Target, YceI family protein from unclassified Brevundimonas: MRWFAALMGAGLLAIAMAGPAGAVGDRWAVIGESSAITMSVRALGVTQTGRFGRWTGDIRFDPDAPEDAEVAITVRAASLTMRQAAVTERAVGPGFLDAERYPTIRFQLRELEPTAPGRYTARADVTVRDRTRPVTFPVTLSVDGGVARMRGGFVLDRADYGIGTQGAMNALVARQVRVDVALATRRAS
Starting binder, a 64-residue minibinder: SISLDEILDRAAKKKGVKKDDLKLFFLDADEMTQEDIRQKMRKIFPMLGDDDNDDDMVDDLFDD

A model of the two together, with the target as the first chain:
């Protein structure tokens, strides 16, 4: 009786985990000079844009089964650069990203559903500051000559993350923040 | 005669907002005429509060 419980707990779980867990695909390394993560927001009818300068991706997928991809992206919040230094300082500061307290922004893919050849609907969790919210957005993926290229973008409501919710900034800056992601990747050994 | 810094101070005080926040929307003011600054303030001032007579109040910000 005790051997049954121990065998079922350890042996059967190991067998079950070996089968499905091994089908994810190879690791793919980001080609930094061909990749970008950018944001934009409207303020007084003018589009303000920024770029994140430091981020990493943990990407595993099989080009023959992209819907099984595992993607985690970690972004350094303080690496955001807006077009003007004063805007950059405010955007990374306490009322916005608060990068001193929350140094990372995280993206975790949850589902990638095919909609047409090379096109998918992604569902992911995005963590900014101390809050995590789901996003759903279209993605294009192409693989050519050993390089996989993904493009996608989604909209965040900055108020859901406690960003810019007080005073003049809340009144003058739109709530919708567009995030655009362009990844170029190559198989890592 | 009246500086942008003083105009922003008056506007911030009147609407109960931080001057440093308003300043971010006037970073290019060195390249603007006083009339351009006034027109921009006319767009901003109503957005900061619930006030129906903002045109006269904006003109008051620019008084010497």
């Amino acid at each position: 009786m005790r051997w049954f419980a121990a065998l079922m707990g350890a042996g059967l779980l190991a067998i079950a985990m070996a089968g499905p867990a091994g089908a994810v695909g190879d690791r793919w390394a980001v080609i930094g000079e061909s990749s970008a993560i950018t944001m934009s927001v409207r303020a007084l009818g003018v589009t303000q844009t920024g770029r994140f300068g430091r981020w990493t991706g943990d990407i595993r997928f099989d080009p023959d089964a992209p819907e099984d991809a595992e993607v985690a992206i970690t972004v350094r919040a303080a690496s955001l650069t807006m077009r003007q230094a004063a805007v950059t300082e405010r955007a990374v500061g306490p009322g916005f990203l608060d990068a001193e307290r929350y140094p990372t922004i995280r993206f975790q893919l949850r589902e990638l559903e095919p909609t047409a050849p090379g096109r998918y609907t992604a569902r992911a969790d995005v963590t900014v500051r101390d809050r995590t919210r789901p996003v759903t957005f279209p993605v294009t993926l192409s693989v050519d000559g050993g390089v996989a290229r993904m493009r996608g973008g989604f909209v965040l409501d900055r108020a859901d993350y406690g960003i810019g919710t007080q005073g003049a900034m809340n009144a003058l800056v739109a709530r919708q923040v567009r995030v655009d992601v362009a990844l170029a990747t190559r198989r890592a050994s | 005669s009246i500086s942008l810094d003083e105009i922003l101070d008056r506007a911030a005080k009147k609407k109960g907002v931080k001057k440093d926040d308003l300043k971010l929307f006037f970073l290019d003011a060195d390249e603007m005429t006083q009339e351009d600054i006034r027109q921009k303030m006319r767009k901003i001032f109503p957005m900061l509060g619930d006030d129906d007579n903002d045109d006269d109040m904006v003109d008051d910000l620019f008084d010497d």

Every structure here is computed, and every change in binding is judged by how confident a structure prediction model is in the interface, never by a lab measurement.

## Mutant 1

We start with two replacements in the binder: isoleucine in place of Leu27 and glutamate in place of Asp36. Leu27 sits in a loop and packs against the target's Gln84 and Ala86. Asp36, on helix 3, has no steady contact with the target.

By the model, this mutant is much less likely to bind, so the parent stays. The prediction no longer places the binder with confidence, which leaves no new contacts to read. Isoleucine is as nonpolar as leucine but branches differently, so side-chain shape may matter here.

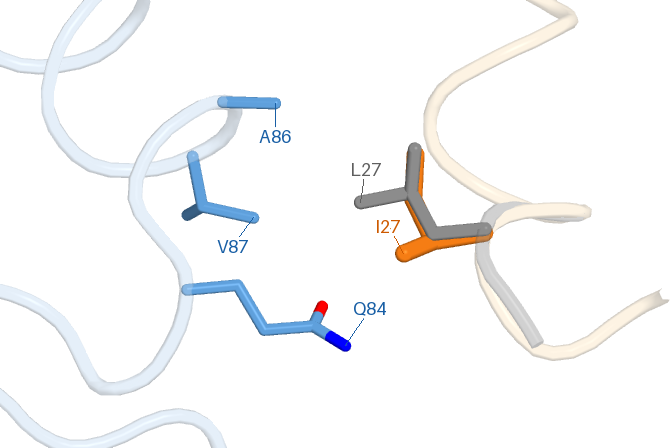
Isoleucine in place of the binder's Leu27, laid onto the earlier design's pose, with the old side chain gray, the new one orange, and the target's Gln84, Ala86 and Val87 blue. The close-ups each come from a single predicted structure, whose polar contacts are dashed; the text follows the consensus of the predictions, so the two can differ.

## Mutant 2

Same parent, four replacements: asparagine in place of Asp20, alanine in place of Leu27, phenylalanine in place of Met47, isoleucine in place of Leu48. Asp20, on helix 2, only grazes the target's Arg90. Leu27 covers Gln84 and Ala86. On helix 3, Met47 lies against the target's Leu44 and Leu172, and Leu48 against Ala168 and Leu172.

Predicted binding is far weaker, and the parent is kept. Again there is no trustworthy pose. Alanine is much smaller than leucine and may leave Ala86 poorly covered, but four changes at once hide which one matters.

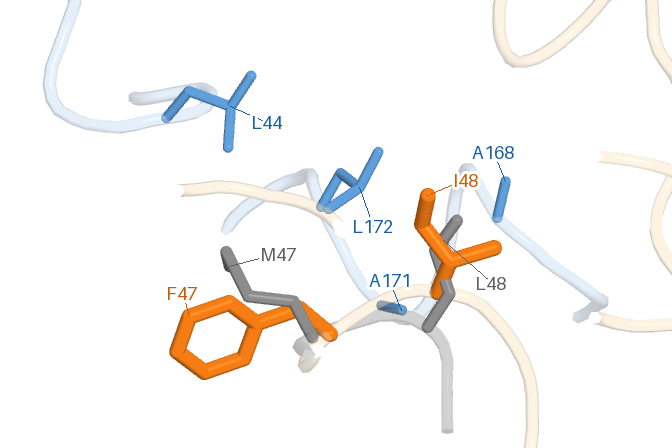
Phenylalanine in place of Met47 and isoleucine in place of Leu48, laid onto the earlier design's pose, near the target's Leu44, Ala168, Ala171 and Leu172.

## Mutant 3

Now tryptophan in place of Asp20, glutamate in place of Asp21, and glutamine in place of Leu27. Asp21, on helix 2, forms a salt bridge with the target's Arg90 and also packs on Met169. Asp20 brushes Arg90, and Leu27 holds its place on Gln84 and Ala86.

This is a much poorer predicted binder, and the parent survives. The model offers no dependable placement. Glutamate keeps the negative charge, so charge alone does not explain the drop; bulky tryptophan and polar glutamine are both plausible culprits.

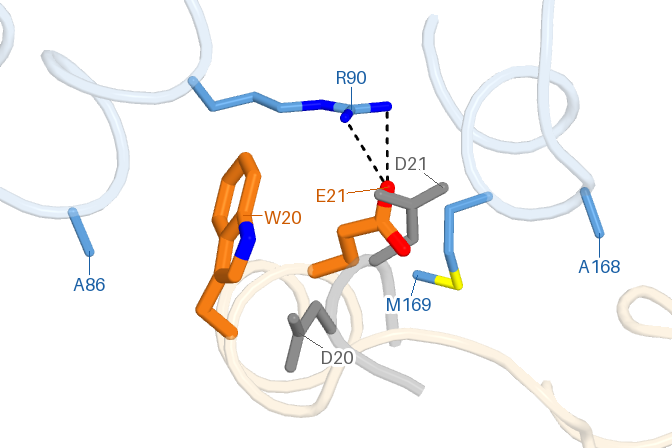
Tryptophan in place of Asp20 and glutamate in place of Asp21, near the target's Ala86, Arg90, Ala168 and Met169.

## Mutant 4

Two replacements: tyrosine in place of Phe25 and lysine in place of Leu48. Phe25, on helix 2, packs against the target's Leu44, Met169 and Leu172. Leu48 rests on Ala168 and Leu172.

The pair is expected to reduce affinity, and the parent holds. No reliable contacts come out of the prediction. Both edits bring polarity to a nonpolar patch, a hydroxyl in one case and a charge in the other, which probably costs something.

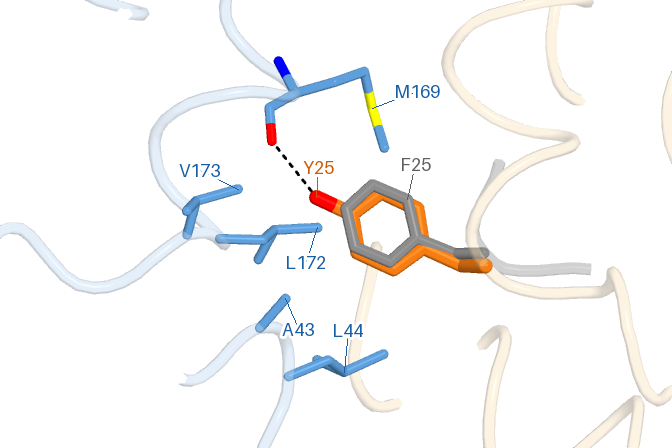
Tyrosine in place of Phe25, near the target's Ala43, Leu44, Met169, Leu172 and Val173.

## Mutant 5

Here lysine takes the place of Met47, and glutamate the place of Asp56. Met47 packs on the target's Leu44 and Leu172; Asp56, on helix 4, touches nothing on the target.

This mutant is a far better predicted binder. It becomes the parent, carrying Lys47 and Glu56 forward. Lys47 still packs on Leu44 and Leu172. Lysine has a long carbon chain, so it can plausibly keep nonpolar contact while its charged end stays in water.

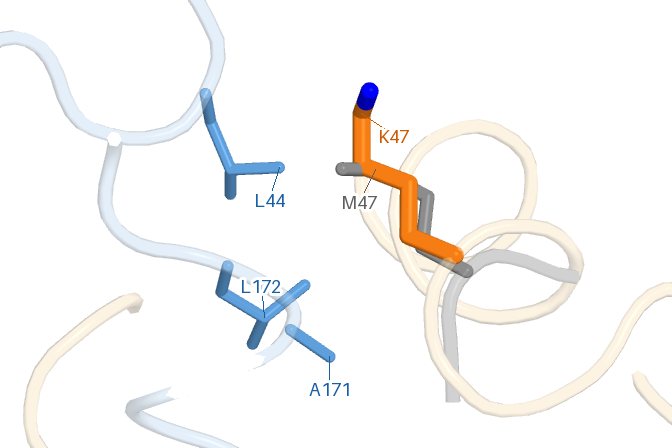
Lysine in place of Met47, near the target's Leu44, Ala171 and Leu172.

## Mutant 6

On the new parent, tyrosine again replaces Phe25, this time with arginine in place of Lys47. Phe25 covers Leu44, Met169 and Leu172; Lys47 lies on Leu44 and Leu172.

The model rates this mutant much less likely to bind, and the parent remains. The pose is lost. Arginine keeps the positive charge, so the tyrosine hydroxyl in a nonpolar pocket is a reasonable suspect, though not an isolated one.

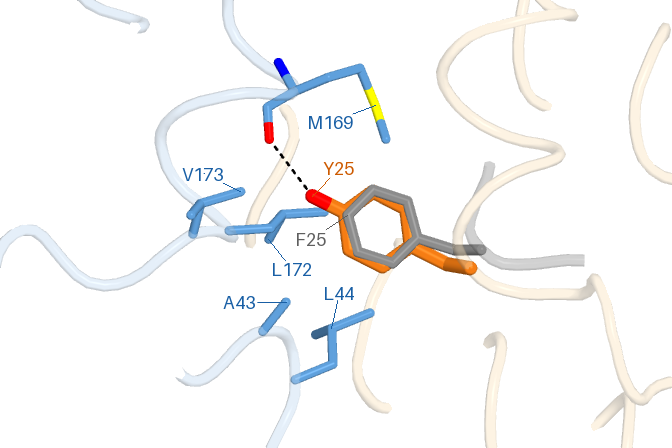
Tyrosine in place of Phe25, near the target's Ala43, Leu44, Met169, Leu172 and Val173.

## Mutant 7

Three replacements: lysine in place of Pro46, isoleucine in place of Lys47, glutamine in place of Met57. Only Lys47 has steady contact, with the target's Leu44 and Leu172.

Predicted binding is stronger, and all three replacements enter the parent. Ile47 now packs on Ala171 and Leu172 instead. A nonpolar side chain suits those neighbors, but the two silent positions changed as well, so the credit stays open.

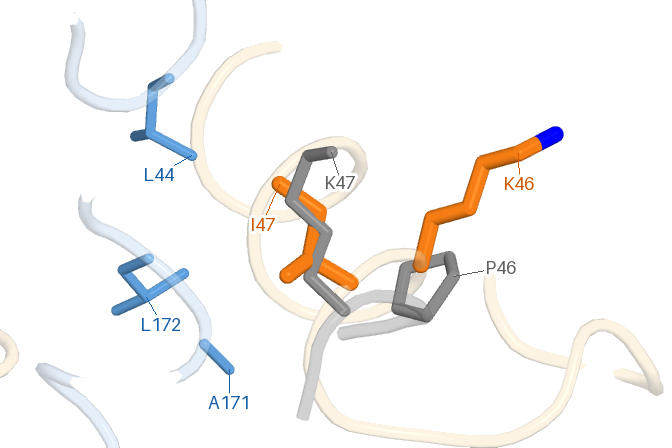
Lysine in place of Pro46 and isoleucine in place of Lys47, near the target's Leu44, Ala171 and Leu172.

## Mutant 8

Four replacements: serine in place of Ala12, arginine in place of Lys15, lysine in place of Leu27, leucine in place of Ile47. The two on helix 1 sit away from the target. Leu27 packs on Gln84 and Ala86, and Ile47 on Ala171 and Leu172.

Affinity is expected to fall sharply; the parent is unchanged. Nothing about the new interface can be read with confidence. Lysine puts a charge where leucine made nonpolar contact with Ala86, a likely penalty.

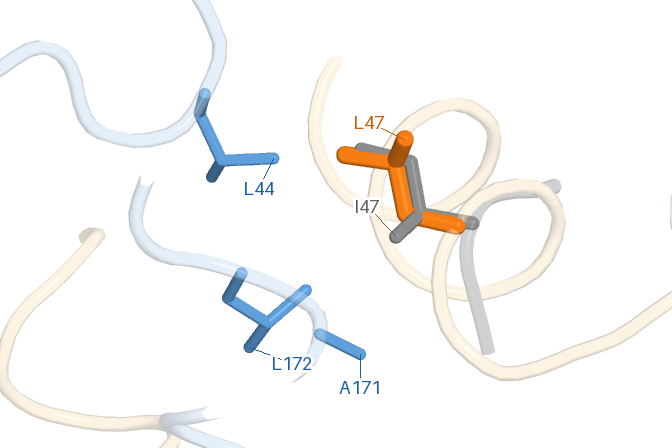
Leucine in place of Ile47, near the target's Leu44, Ala171 and Leu172.

## Mutant 9

Isoleucine returns in place of Leu27, with serine in place of Thr33, glutamate in place of Gln39, and leucine in place of Ile47. Thr33 and Gln39 make no steady contact. Leu27 touches Gln84 and Ala86; Ile47 touches Ala171 and Leu172.

It is a poorer predicted binder, so the parent stays. This time the contacts are legible. Ile27 keeps Gln84 but loses Ala86, Leu47 keeps Leu172 but loses Ala171, and the unchanged Phe25 lets go of the target's Ala43. Less nonpolar contact fits the decline.

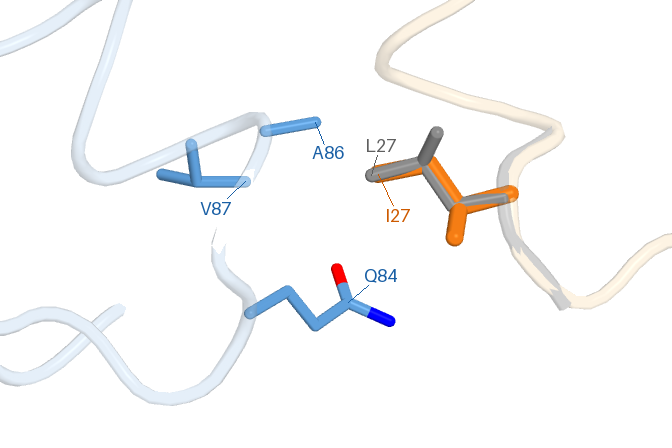
Isoleucine in place of Leu27, near the target's Gln84, Ala86 and Val87.

## Mutant 10

Methionine in place of Leu24, and threonine in place of Ile47. Leu24, on helix 2, packs on the target's Ala86, Arg90 and Met169; Ile47 packs on Ala171 and Leu172.

Predicted binding is essentially level, and the parent is retained. Met24 swaps Met169 for Val87, Thr47 keeps only Leu172, and the side chain of the binder's Lys43 gains a hydrogen bond to the backbone of the target's Leu44. Gains and losses may simply offset each other.

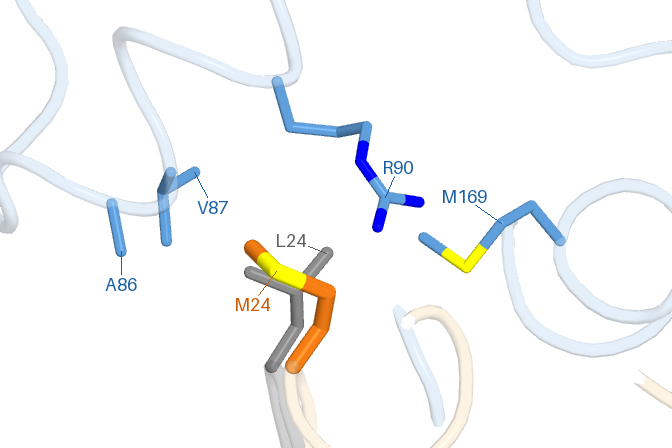
Methionine in place of Leu24, near the target's Ala86, Val87, Arg90 and Met169.

## Mutant 11

Four replacements: threonine in place of Asp20, isoleucine in place of Phe25, phenylalanine in place of Ile44, phenylalanine in place of Ile47. Asp20's backbone hydrogen-bonds to Arg90. Phe25 packs on Ala43, Leu44, Met169 and Leu172, Ile44 on Leu44 and Leu172, and Ile47 on Ala171 and Leu172.

The mutant is far less likely to bind, by the model, and the parent stands. No pose can be trusted. The replacements at the packing positions are all nonpolar, so size and shape, rather than polarity, may be the problem there.

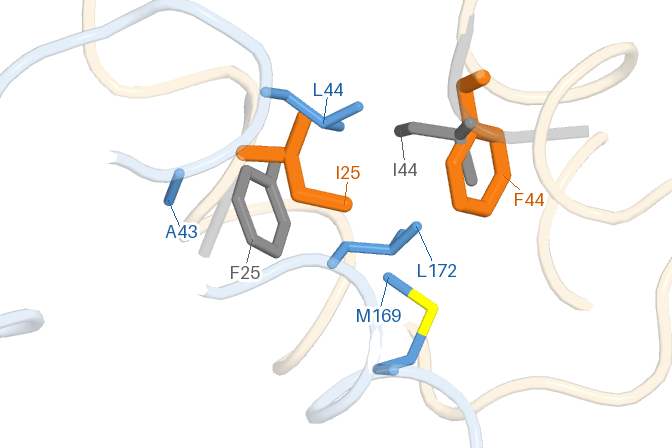
Isoleucine in place of Phe25 and phenylalanine in place of Ile44, near the target's Ala43, Leu44, Met169 and Leu172.

## Mutant 12

Glutamate in place of Asp20, aspartate in place of Leu22, glutamate in place of Leu27. Asp20 bonds to Arg90 through its backbone, Leu22 just reaches Leu172, and Leu27 packs on Gln84 and Ala86.

Predicted binding is much weaker; the parent is kept. The interface can't be resolved. Two leucines have become acids, and charge is a poor match for nonpolar neighbors such as Leu172 and Ala86.

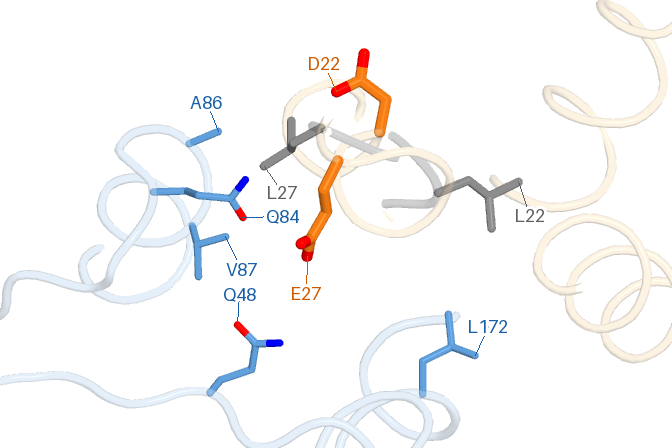
Aspartate in place of Leu22 and glutamate in place of Leu27, laid onto the earlier design's pose, near the target's Gln48, Gln84, Ala86, Val87 and Leu172.

## Mutant 13

Tyrosine in place of Leu22, glutamine in place of Leu24. Leu22 makes slight contact with Leu172, while Leu24 packs on Ala86, Arg90 and Met169.

This is a much poorer predicted binder, and the parent continues. There is no confident placement to inspect. Polar glutamine probably serves Ala86 and Met169 less well than leucine, but tyrosine may share the blame.

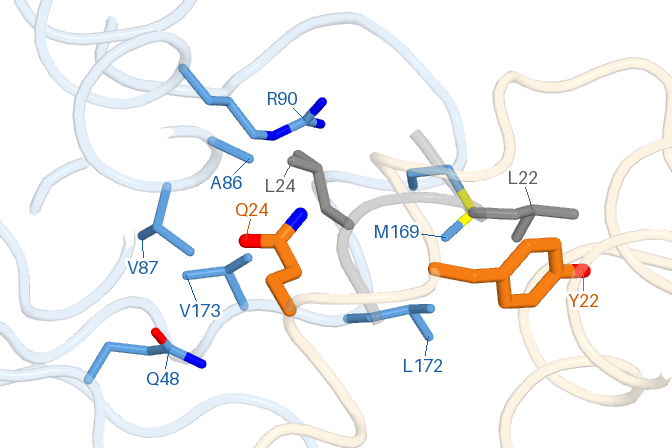
Tyrosine in place of Leu22 and glutamine in place of Leu24, near the target's Gln48, Ala86, Val87, Arg90, Met169, Leu172 and Val173.

## Mutant 14

Valine in place of Ile2, lysine in place of Ile47, leucine in place of Asp54, lysine in place of Asp63. Only Ile47 touches the target, at Ala171 and Leu172.

The set is expected to enhance affinity, and all four replacements join the parent. Yet the contacts shrink: Lys47 keeps only Leu172, and the binder's Lys40 drops Leu44. The contacts don't explain the gain, and no single replacement can claim it.

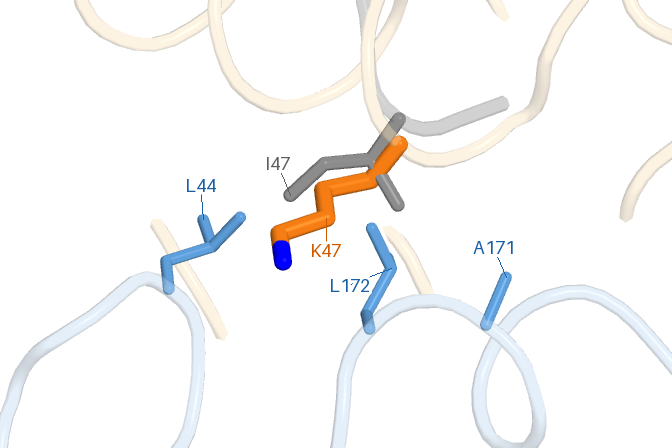
Lysine in place of Ile47, near the target's Leu44, Ala171 and Leu172.

## Mutant 15

Glycine in place of Asp20, phenylalanine in place of Leu27. Asp20's backbone bonds to Arg90; Leu27 packs on Gln84 and Ala86.

By the model, binding becomes far less likely, and the parent stays put. The pose dissolves. Phenylalanine is nonpolar but larger than leucine, so it may not fit; glycine's flexibility in a helix is another candidate.

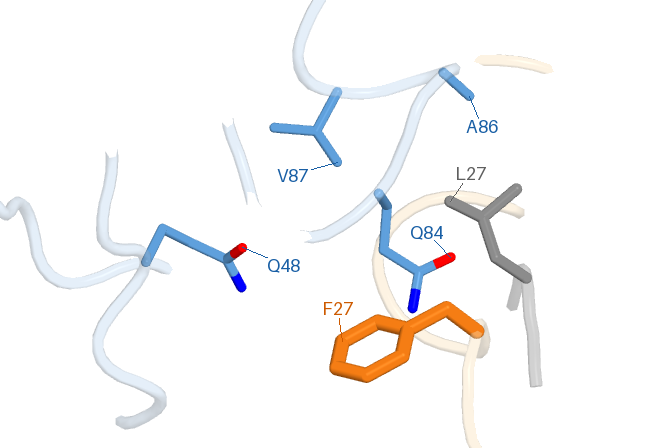
Phenylalanine in place of Leu27, near the target's Gln48, Gln84, Ala86 and Val87.

## Mutant 16

Isoleucine in place of Leu24, tyrosine in place of Leu48. Leu24 covers Ala86, Arg90 and Met169; Leu48 covers Ala168 and Leu172.

Expected affinity drops heavily, leaving the parent in place. The model gives no usable contacts. Tyrosine is bigger and more polar than leucine, which may suit Ala168 and Leu172 badly.

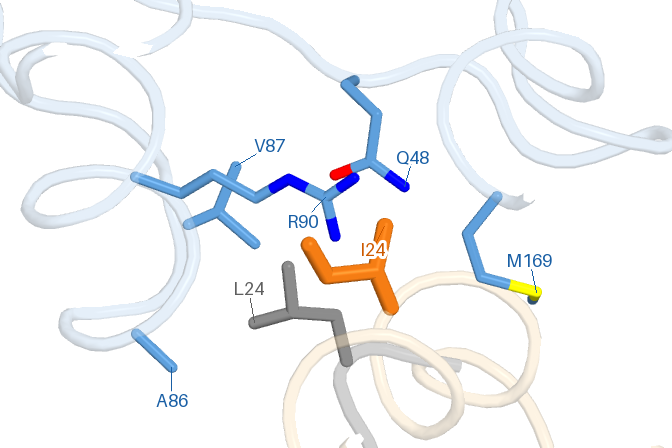
Isoleucine in place of Leu24, near the target's Gln48, Ala86, Val87, Arg90 and Met169.

## Mutant 17

Proline in place of Asp21, valine in place of Lys43, histidine in place of Ile44, arginine in place of Lys47. Asp21 pairs with Arg90 and packs on Met169. Lys43 skims Leu44, Ile44 packs on Leu44 and Leu172, and Lys47 on Leu172.

The mutant is a drastically poorer predicted binder; the parent is untouched. No firm pose emerges. Proline removes the negative charge facing Arg90 and tends to disturb helices, a likely but unisolated cause.

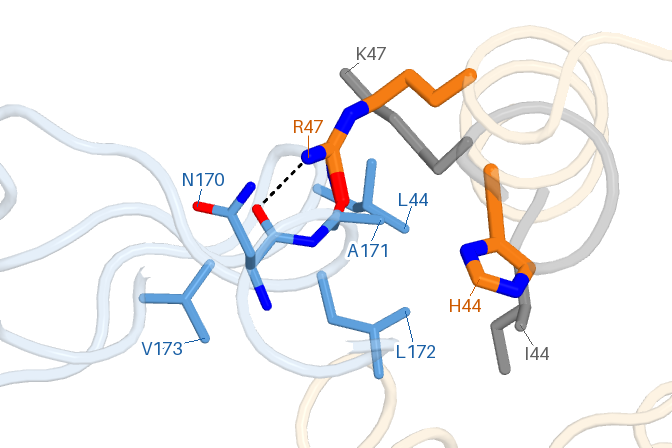
Histidine in place of Ile44 and arginine in place of Lys47, near the target's Leu44, Asn170, Ala171, Leu172 and Val173.

## Mutant 18

Glycine in place of Asp20, tyrosine in place of Leu22, arginine in place of Leu27. Asp20's backbone bonds to Arg90, Leu22 grazes Leu172, and Leu27 packs on Gln84 and Ala86.

Predicted binding is much weaker, so the parent remains. Here the binder is placed, but shifted. Arg27 packs on the target's Val46, Tyr22 on Met169, and Gly20 only skims Ala86 and Arg90. Phe25 gains Val173, and Leu24's backbone bonds to Gln48. In exchange, Val17 loses Ala168, and Leu24 loses Ala86 and Met169. Charged arginine is a poor stand-in for leucine beside Ala86, which may contribute to the shift.

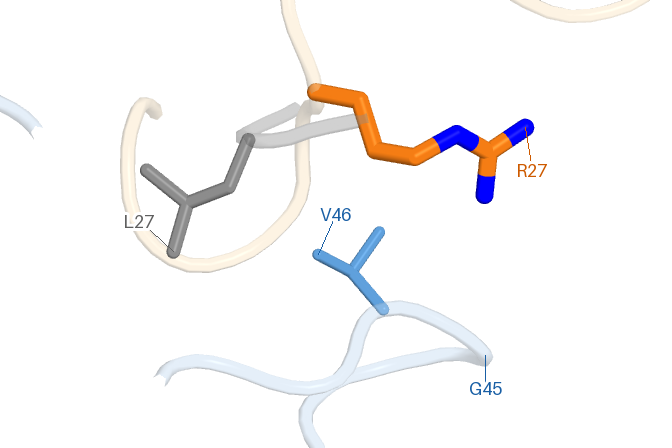
Arginine in place of Leu27, with the old binder laid onto the new pose, near the target's Gly45 and Val46.

## Where we end up

The overall best is mutant 14, a far better predicted binder than the starting design: SVSLDEILDRAAKKKGVKKDDLKLFFLDADEMTQEDIRQKMRKIFKKLGDDDNLDEQVDDLFKD

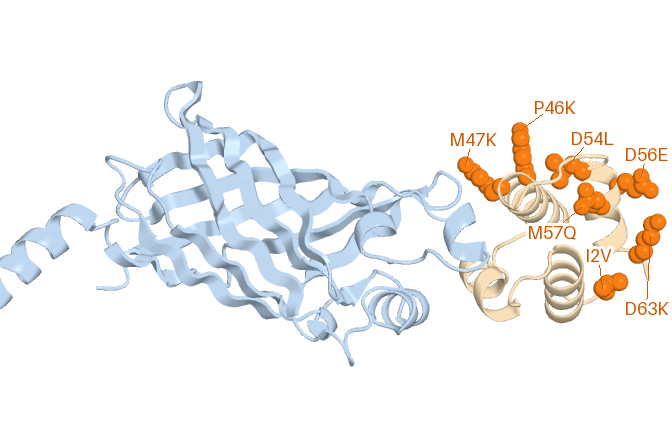
The whole final complex, target pale blue and binder pale orange, with the side chains that differ from the start as orange spheres.

## What this target wants

The predictions favor a nonpolar face with one acidic anchor. Leu24, Phe25, Leu27, Ile44 and Leu48 carry most of the packing, with Val17 on Ala168. Asp21 pairs with the target's Arg90, and Asp20 adds a backbone hydrogen bond.

Leucine is the safest choice at 27: all seven alternatives tried there sit in mutants predicted to be poorer, whether small, large, polar, charged or merely rebranched. Keep phenylalanine at 25, where tyrosine and isoleucine both appear in losing sets. Keep leucine at 48 and isoleucine at 44. At 24, methionine looks tolerable, while glutamine and isoleucine come with large predicted losses. Aspartate at 20 and 21 is best left alone. Most of these edits came in company, so they are cautions rather than proofs.

Position 47 is more forgiving. Lysine and isoleucine both appear in improved designs, and threonine in one that holds level; leucine, phenylalanine and arginine appear only in poorer ones. Finally, several replacements away from the interface accompanied predicted gains, but their own effect remains untested.